User: A tryptophan stands out at this site, on a helix beside a glycine-rich loop and a pair of arginines. The target is a putative pre-16S rRNA nuclease from Salinisphaeraceae.

Target: MPDSGPPDVVLGFDFGMRRIGVAVGSGVSGSAQALTTLHHSGDGPDWAAVRRLVGEWRPQALVVGLPLLESGEEQPITGHARWFMRELGAQFNLPIHQADERFTSTEALARLRTERASGARRKRLSKGDTDAMAAQIILETWLISHRDG

Starting minibinder: QDEEEEEAEEDALDEYMYSEEFQDHIRELAAEAVRRADPGASAEERLAALRALLLERAGRVLRNRFPGVTPSDMSGVFMAGKQAYEEAVEAQ

Computed backbone of the complex, before any changes:
Amino acid sequence: MPDSGPPDVVLGFDFGMRRIGVAVGSGVSGSAQALTTLHHSGDGPDWAAVRRLVGEWRPQALVVGLPLLESGEEQPITGHARWFMRELGAQFNLPIHQADERFTSTEALARLRTERASGARRKRLSKGDTDAMAAQIILETWLISHRDG
Amino acid sequence: QDEEEEEAEEDALDEYMYSEEFQDHIRELAAEAVRRADPGASAEERLAALRALLLERAGRVLRNRFPGVTPSDMSGVFMAGKQAYEEAVEAQ
Repeated sequence: MPDSGPPDVVLGFDFGMRRIGVAVGSGVSGSAQALTTLHHSGDGPDWAAVRRLVGEWRPQALVVGLPLLESGEEQPITGHARWFMRELGAQFNLPIHQADERFTSTEALARLRTERASGARRKRLSKGDTDAMAAQIILETWLISHRDG
Repeated sequence: QDEEEEEAEEDALDEYMYSEEFQDHIRELAAEAVRRADPGASAEERLAALRALLLERAGRVLRNRFPGVTPSDMSGVFMAGKQAYEEAVEAQ
């Protein structure tokens, strides 16, 4: 099967203990867009919401950020992200990829600081806004790394 | 000023919930739940017992230190506890 190009539609996730940031991207354009932030319910992720997003966007692949320390060592929350990847694999017949987050959070914060300092928004950005933007940057970084297929 | 205090409290809650201290506490509670489990208990009964233990112990610490903790935050605790429970079962 000739699979020489990046996927047309991809969903990216910034998974955390408190929230899940979600972004959608295109392997054709190499760009991504923050979509939403999901809150946990019951005993974990809002799987109904995740299934709805997958059904709506029909991605060809899913990308999950892997929150490593600068050293490359794992931290407690790294295990949560790996668990989420396994659960996604159990629920969807799609390729699941990991993306290294070591520098993504820094860029997301820099973008947010620029917006807050300028006073351009009527409301302060919430942690949920940050999570969805982090997912966007995670996905953008992954797409750039996979453009030359 | 009130927005700055709320942001600082949200940051502190993030820092604590992701901390090694809190994650170790969850792992300890999950291991305790495994040790307490009735050998004949169903999976549903085991998870209910785990949930009760997490709510009573970890949940109380969170609510005492962070009055703004939400039901969604507790769902995250239950999620982490289930992961730790499964790991503790596999380690037996």

Model: All structures and outcomes here are computed, not measured. Each design edits the best design so far, initially this minibinder.

User: Binder Met79 lies against target Phe15, His40, Gly44, Pro45 and Trp83, while binder Glu86 has no steady contact. Does M79F+E86M retain, exceed or fall short of the starting binding?

Model: It exceeds it in the prediction, and both edits carry forward. Phe79 meets target Phe15, Gly44, His80 and Trp83, while Met86 makes no steady contact. A ring plausibly suits this aromatic pocket, though neither edit is isolated.

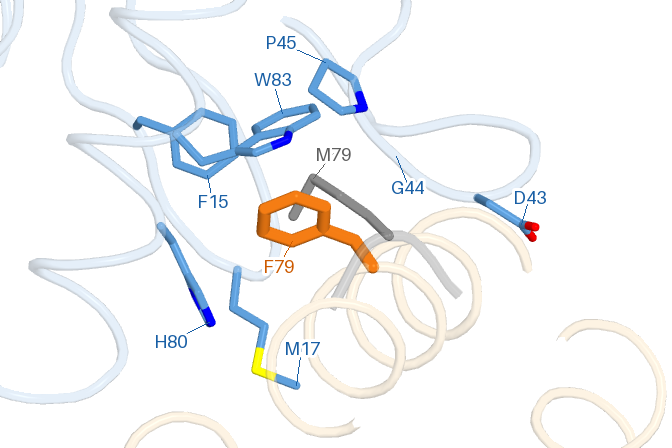
M79F near target Phe15, His80 and Trp83, with the old side chain gray, the new orange and target residues blue. The close-ups each come from a single predicted structure, whose polar contacts are dashed; the discussion ignores those that don't recur across predictions.

User: Binder Ser75 touches target His40 and Ser41 and hydrogen-bonds to Gly42's backbone; binder Phe79 occupies the pocket. Is S75R+F79Q harmful or helpful?

Model: Very harmful, by prediction, with no reliable placement of the binder. Arginine may crowd the loop, and glutamine may be too polar for the pocket.

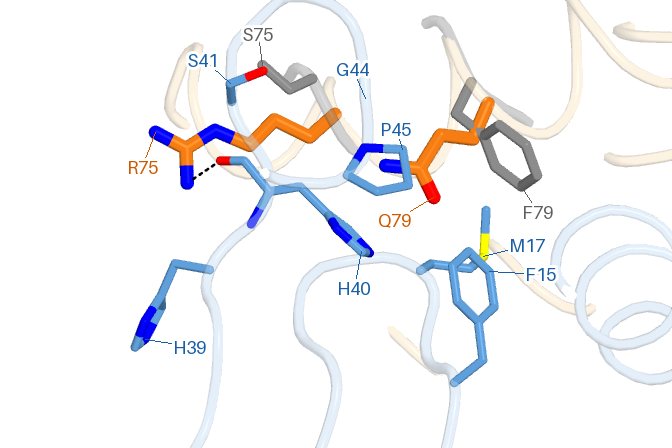
S75R+F79Q near target Phe15, His40 and Ser41.

User: Binder Lys82 grazes target Asp43. Would K82R loosen the hold?

Model: Yes, the modelled hold loosens. Arginine also only grazes Asp43, and binder contacts with target Met17 and His80 disappear. Why is unclear.

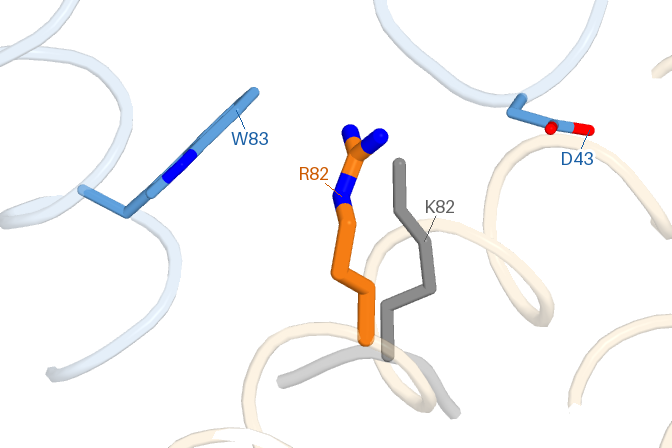
K82R near target Asp43 and Trp83.

User: Binder Phe79 contacts target Phe15, Gly44, His80 and Trp83. Is F79N a gain, loss or wash?

Model: A large predicted loss. Asparagine hydrogen-bonds to target His40 but misses Phe15 and His80. That bond probably cannot replace a buried hydrophobic ring.

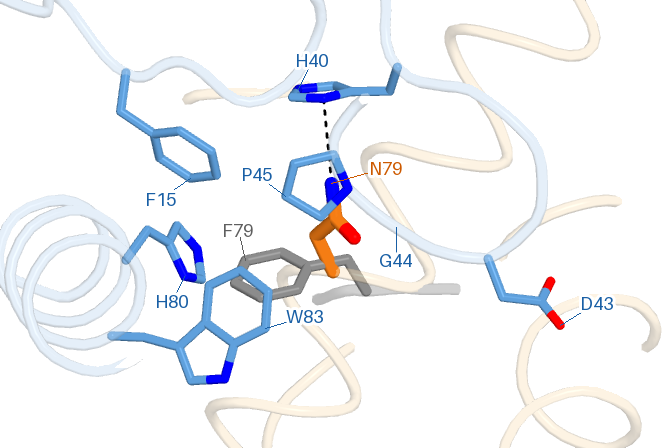
F79N near target Phe15, His40 and Trp83.

User: Binder Ser75 bonds to target Gly42's backbone. Is S75T a help, a hindrance or neither?

Model: A major hindrance, as computed. Threonine bonds to target Ser41's backbone instead, and binder Ser72 loses its bond to target His40. The loop seems too tight for an extra methyl.

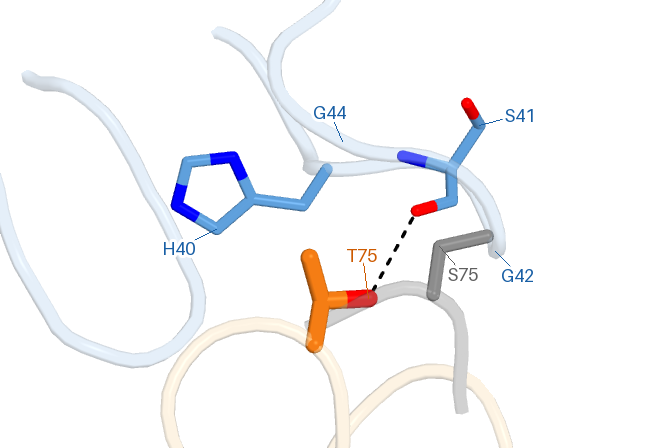
S75T near target His40, Ser41 and Gly42.

User: Binder Arg27 brushes target Pro76, and binder Ala80 rests against target Met17. With R27K+A80G, would binding suffer?

Model: Yes, predicted binding suffers badly. Lys27 has no steady contact, and Gly80 only skims target His80. Losing alanine's methyl may uncover target Met17 and weaken the binder helix, though either edit could be responsible.

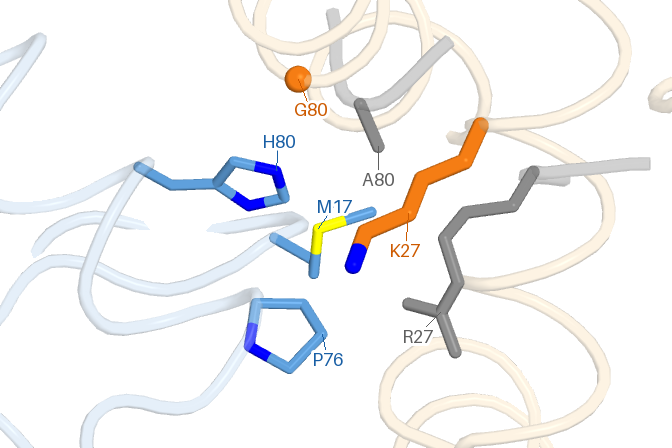
R27K+A80G near target Met17, Pro76 and His80.

User: Binder Tyr18 touches target Gly16, Met17 and Ile77 and bonds to Met17's backbone. How does Y18H compare?

Model: It roughly retains predicted binding, so tyrosine stays. Histidine keeps the backbone bond and the Met17 and Ile77 contacts, suggesting that either polar ring serves.

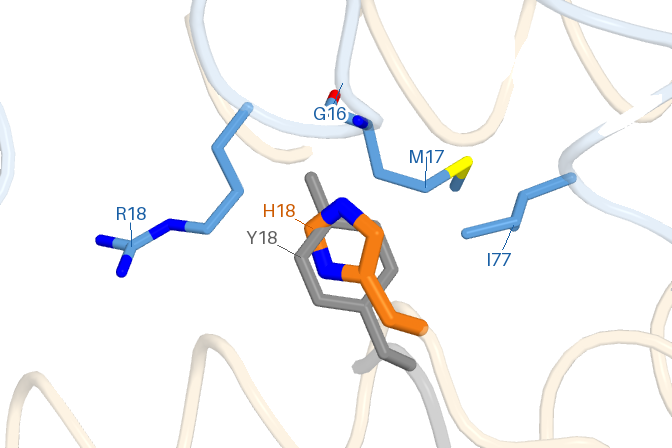
Y18H near target Gly16, Met17 and Ile77.

User: Binder Gln83 leans on target His80 and Trp83. Is Q83G harmful or helpful?

Model: Helpful, the prediction says, and it carries forward. Glycine scarcely reaches the tryptophan, but binder Phe79 trades target His80 for Pro45 and Phe84, and binder Gln23 bonds to target His80. Removing the side chain probably lets the ring settle deeper.

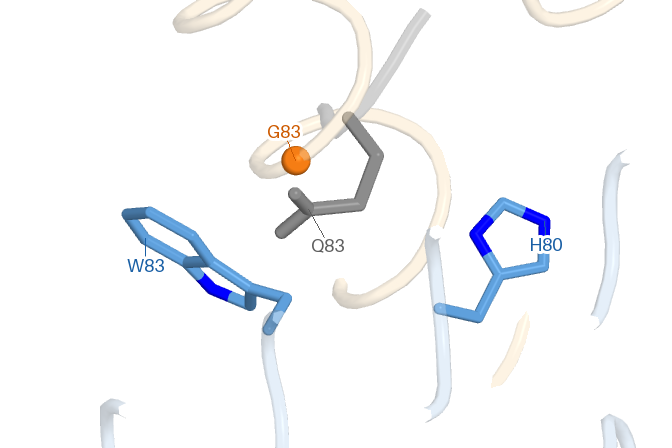
Q83G near target His80 and Trp83.

User: Binder Gln23 touches target Pro76 and bonds to His80; binder Ala80 contacts target Met17 and His80. Would Q23K+A80S loosen the hold?

Model: Yes, sharply in the model, leaving no trustworthy pose. Lysine may pair poorly with histidine, or serine may be too polar beside methionine.

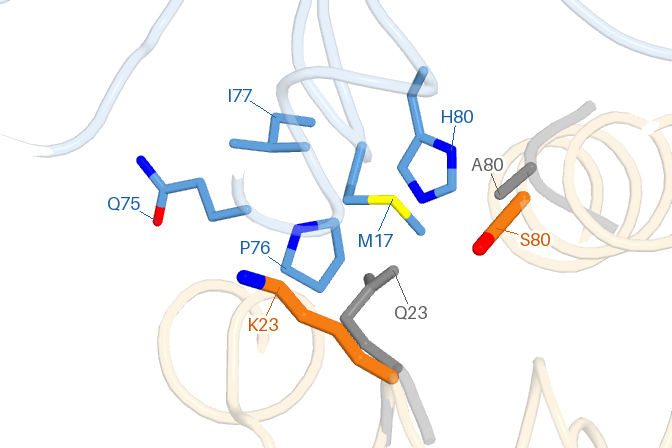
Q23K+A80S, laid onto the earlier design's pose, near target Met17, Pro76 and His80.

User: Binder Leu13 lies along target Arg18, and binder Phe78 against target Asp43. L13R+F78L: gain, loss or wash?

Model: A heavy computed loss. Leu78 still touches Asp43, while Arg13 brings positive charge close to target Arg18. Repulsion is a likely cause, though the smaller leucine may contribute.

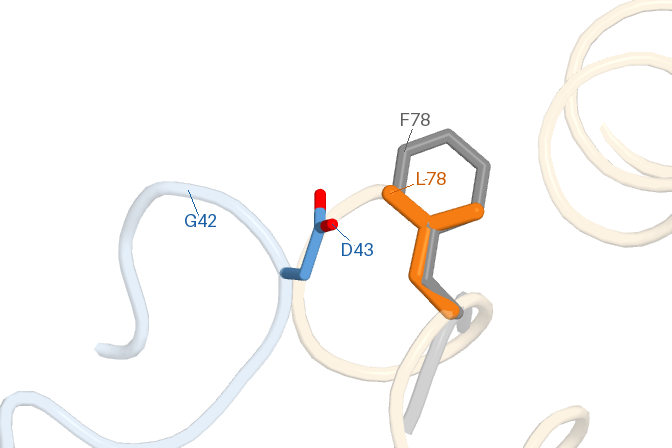
F78L near target Gly42 and Asp43.

User: Binder Gln23 bonds to target His80, and binder Ser75 to target Gly42's backbone. What is the verdict on Q23F+S75N?

Model: A serious predicted hindrance. Phe23 touches target Met17 and Pro76, and Asn75 bonds to target His40's backbone. Both original bonds vanish, as does binder Tyr18's bond to target Met17, so the added bulk may displace the binder.

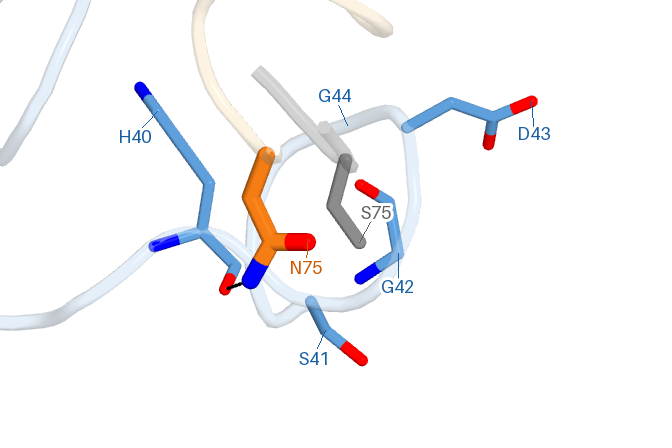
S75N near target His40, Ser41 and Gly42.

User: Binder Glu10 forms a salt bridge with target Arg18, which binder Leu13 also touches. Would binding suffer with E10R+L13I?

Model: Yes, severely in the prediction, and no dependable pose emerges. Charge reversal probably turns attraction into repulsion, though isoleucine's branching could also matter.

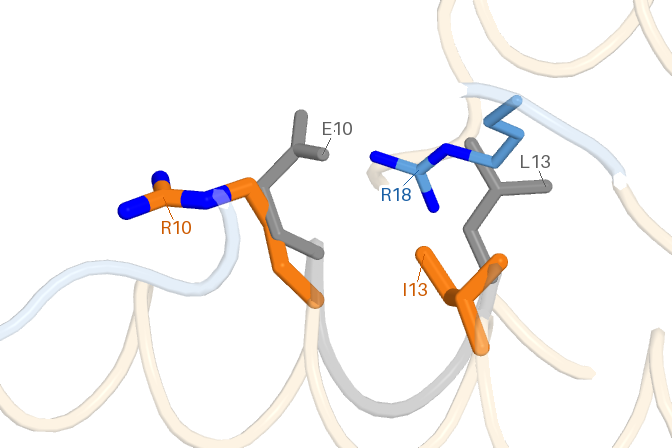
E10R+L13I near target Arg18.

User: Binder Glu20 has no steady contact, and binder Lys82 grazes target Trp83 and Glu87. How does E20L+K82R compare with the best design so far?

Model: It exceeds it in predicted binding, and both edits carry forward. Leu20 adds hydrophobic contact with target Pro76. Arg82 bonds to target Asp43's backbone and forms a salt bridge with target Glu87. K82R alone fared worse earlier, so Gly83 may now let arginine reach, or Leu20 may supply the gain.

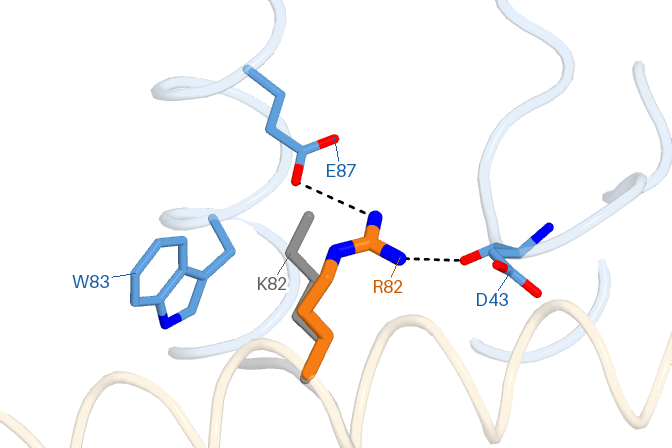
K82R near target Asp43, Trp83 and Glu87.

User: Binder Asp2 has no steady contact, and binder Gly83 skims target Trp83. Is D2T+G83Q harmful or helpful?

Model: Very harmful, as modelled. Thr2 stays out of contact. Gln83 bonds to target His80 and touches Trp83, but binder Phe79 loses target Pro45, Phe84 and Glu87. This mirrors Q83G, suggesting that glutamine obstructs the ring's fit.

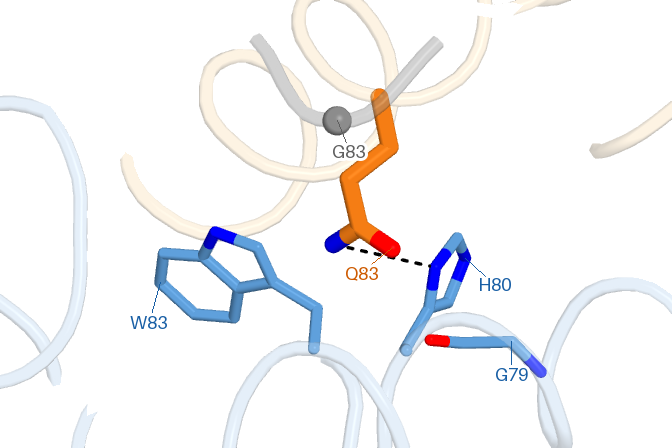
G83Q near target Gly79, His80 and Trp83.

User: Binder Leu13 rests along target Arg18. Would L13Q loosen the hold?

Model: Yes, the predicted hold loosens greatly. Glutamine hydrogen-bonds to Arg18, but binder Glu10's salt bridge moves from there to target Arg19 and Lys127, and binder Asp14 loses its bridge to target Arg19. Leucine's nonpolar surface may position Arg18 for the surrounding acids.

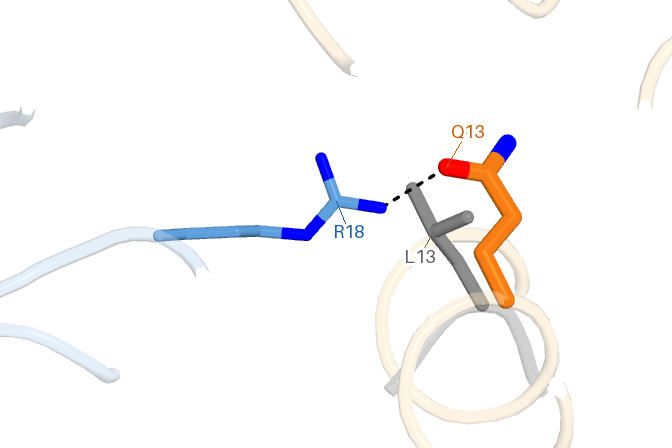
L13Q near target Arg18.

User: Binder Glu10 pairs with target Arg18, and binder Phe79 fills the pocket by target Phe15, Trp83 and Phe84. E10H+F79Y: gain, loss or wash?

Model: A large predicted loss. His10 replaces the salt bridge with hydrogen bonds to target Arg18. Tyr79 loses target Phe84, and binder Arg82's bridge to target Glu87 breaks. The missing charge, the added hydroxyl or both may be responsible.

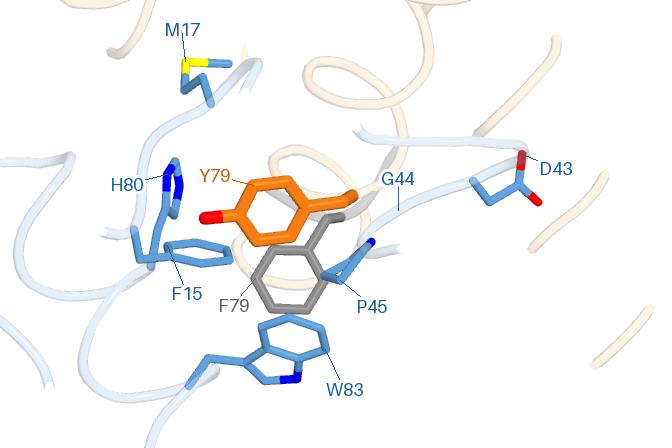
F79Y near target Phe15, His80 and Trp83.

User: Which design is best overall, and what does this target want?

Model: The best carries E20L+M79F+K82R+Q83G+E86M, with a confidently modelled interface and far better predicted binding than the start.

Final sequence: QDEEEEEAEEDALDEYMYSLEFQDHIRELAAEAVRRADPGASAEERLAALRALLLERAGRVLRNRFPGVTPSDMSGVFFAGRGAYMEAVEAQ

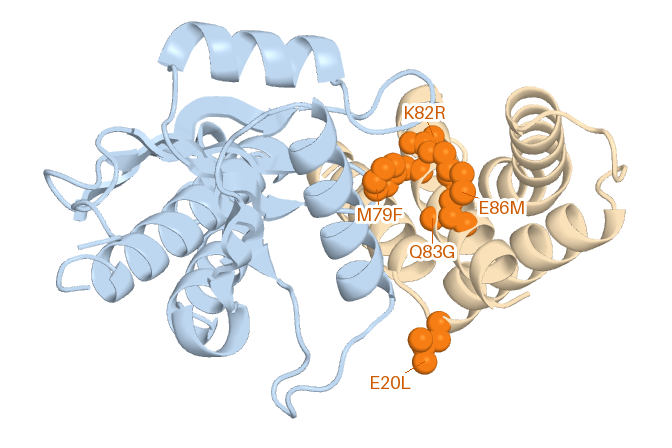
The final complex, target pale blue and binder pale orange, with side chains that differ from the start as orange spheres.

The predictions favor binder Phe79 in the pocket by target Phe15 and Trp83, with Gly83 leaving it room, and little Ser75 against the target's His40–Gly42 loop. Binder acids Glu10, Asp11, Asp14 and Asp73 face the basic patch around target Arg18 and Lys127, supported by nonpolar binder Leu13.

Around target Met17, Pro76 and His80, they favor a hydrogen-bonding ring at binder position 18, glutamine at 23 and alanine at 80. Binder Leu20 and Arg82 are supported only as a pair.

They disfavor polar replacements at binder positions 13 and 79, anything larger than serine at 75, glutamine at 83 and positive charge near target Arg18. A new hydrogen bond seldom appears to repay disturbed packing.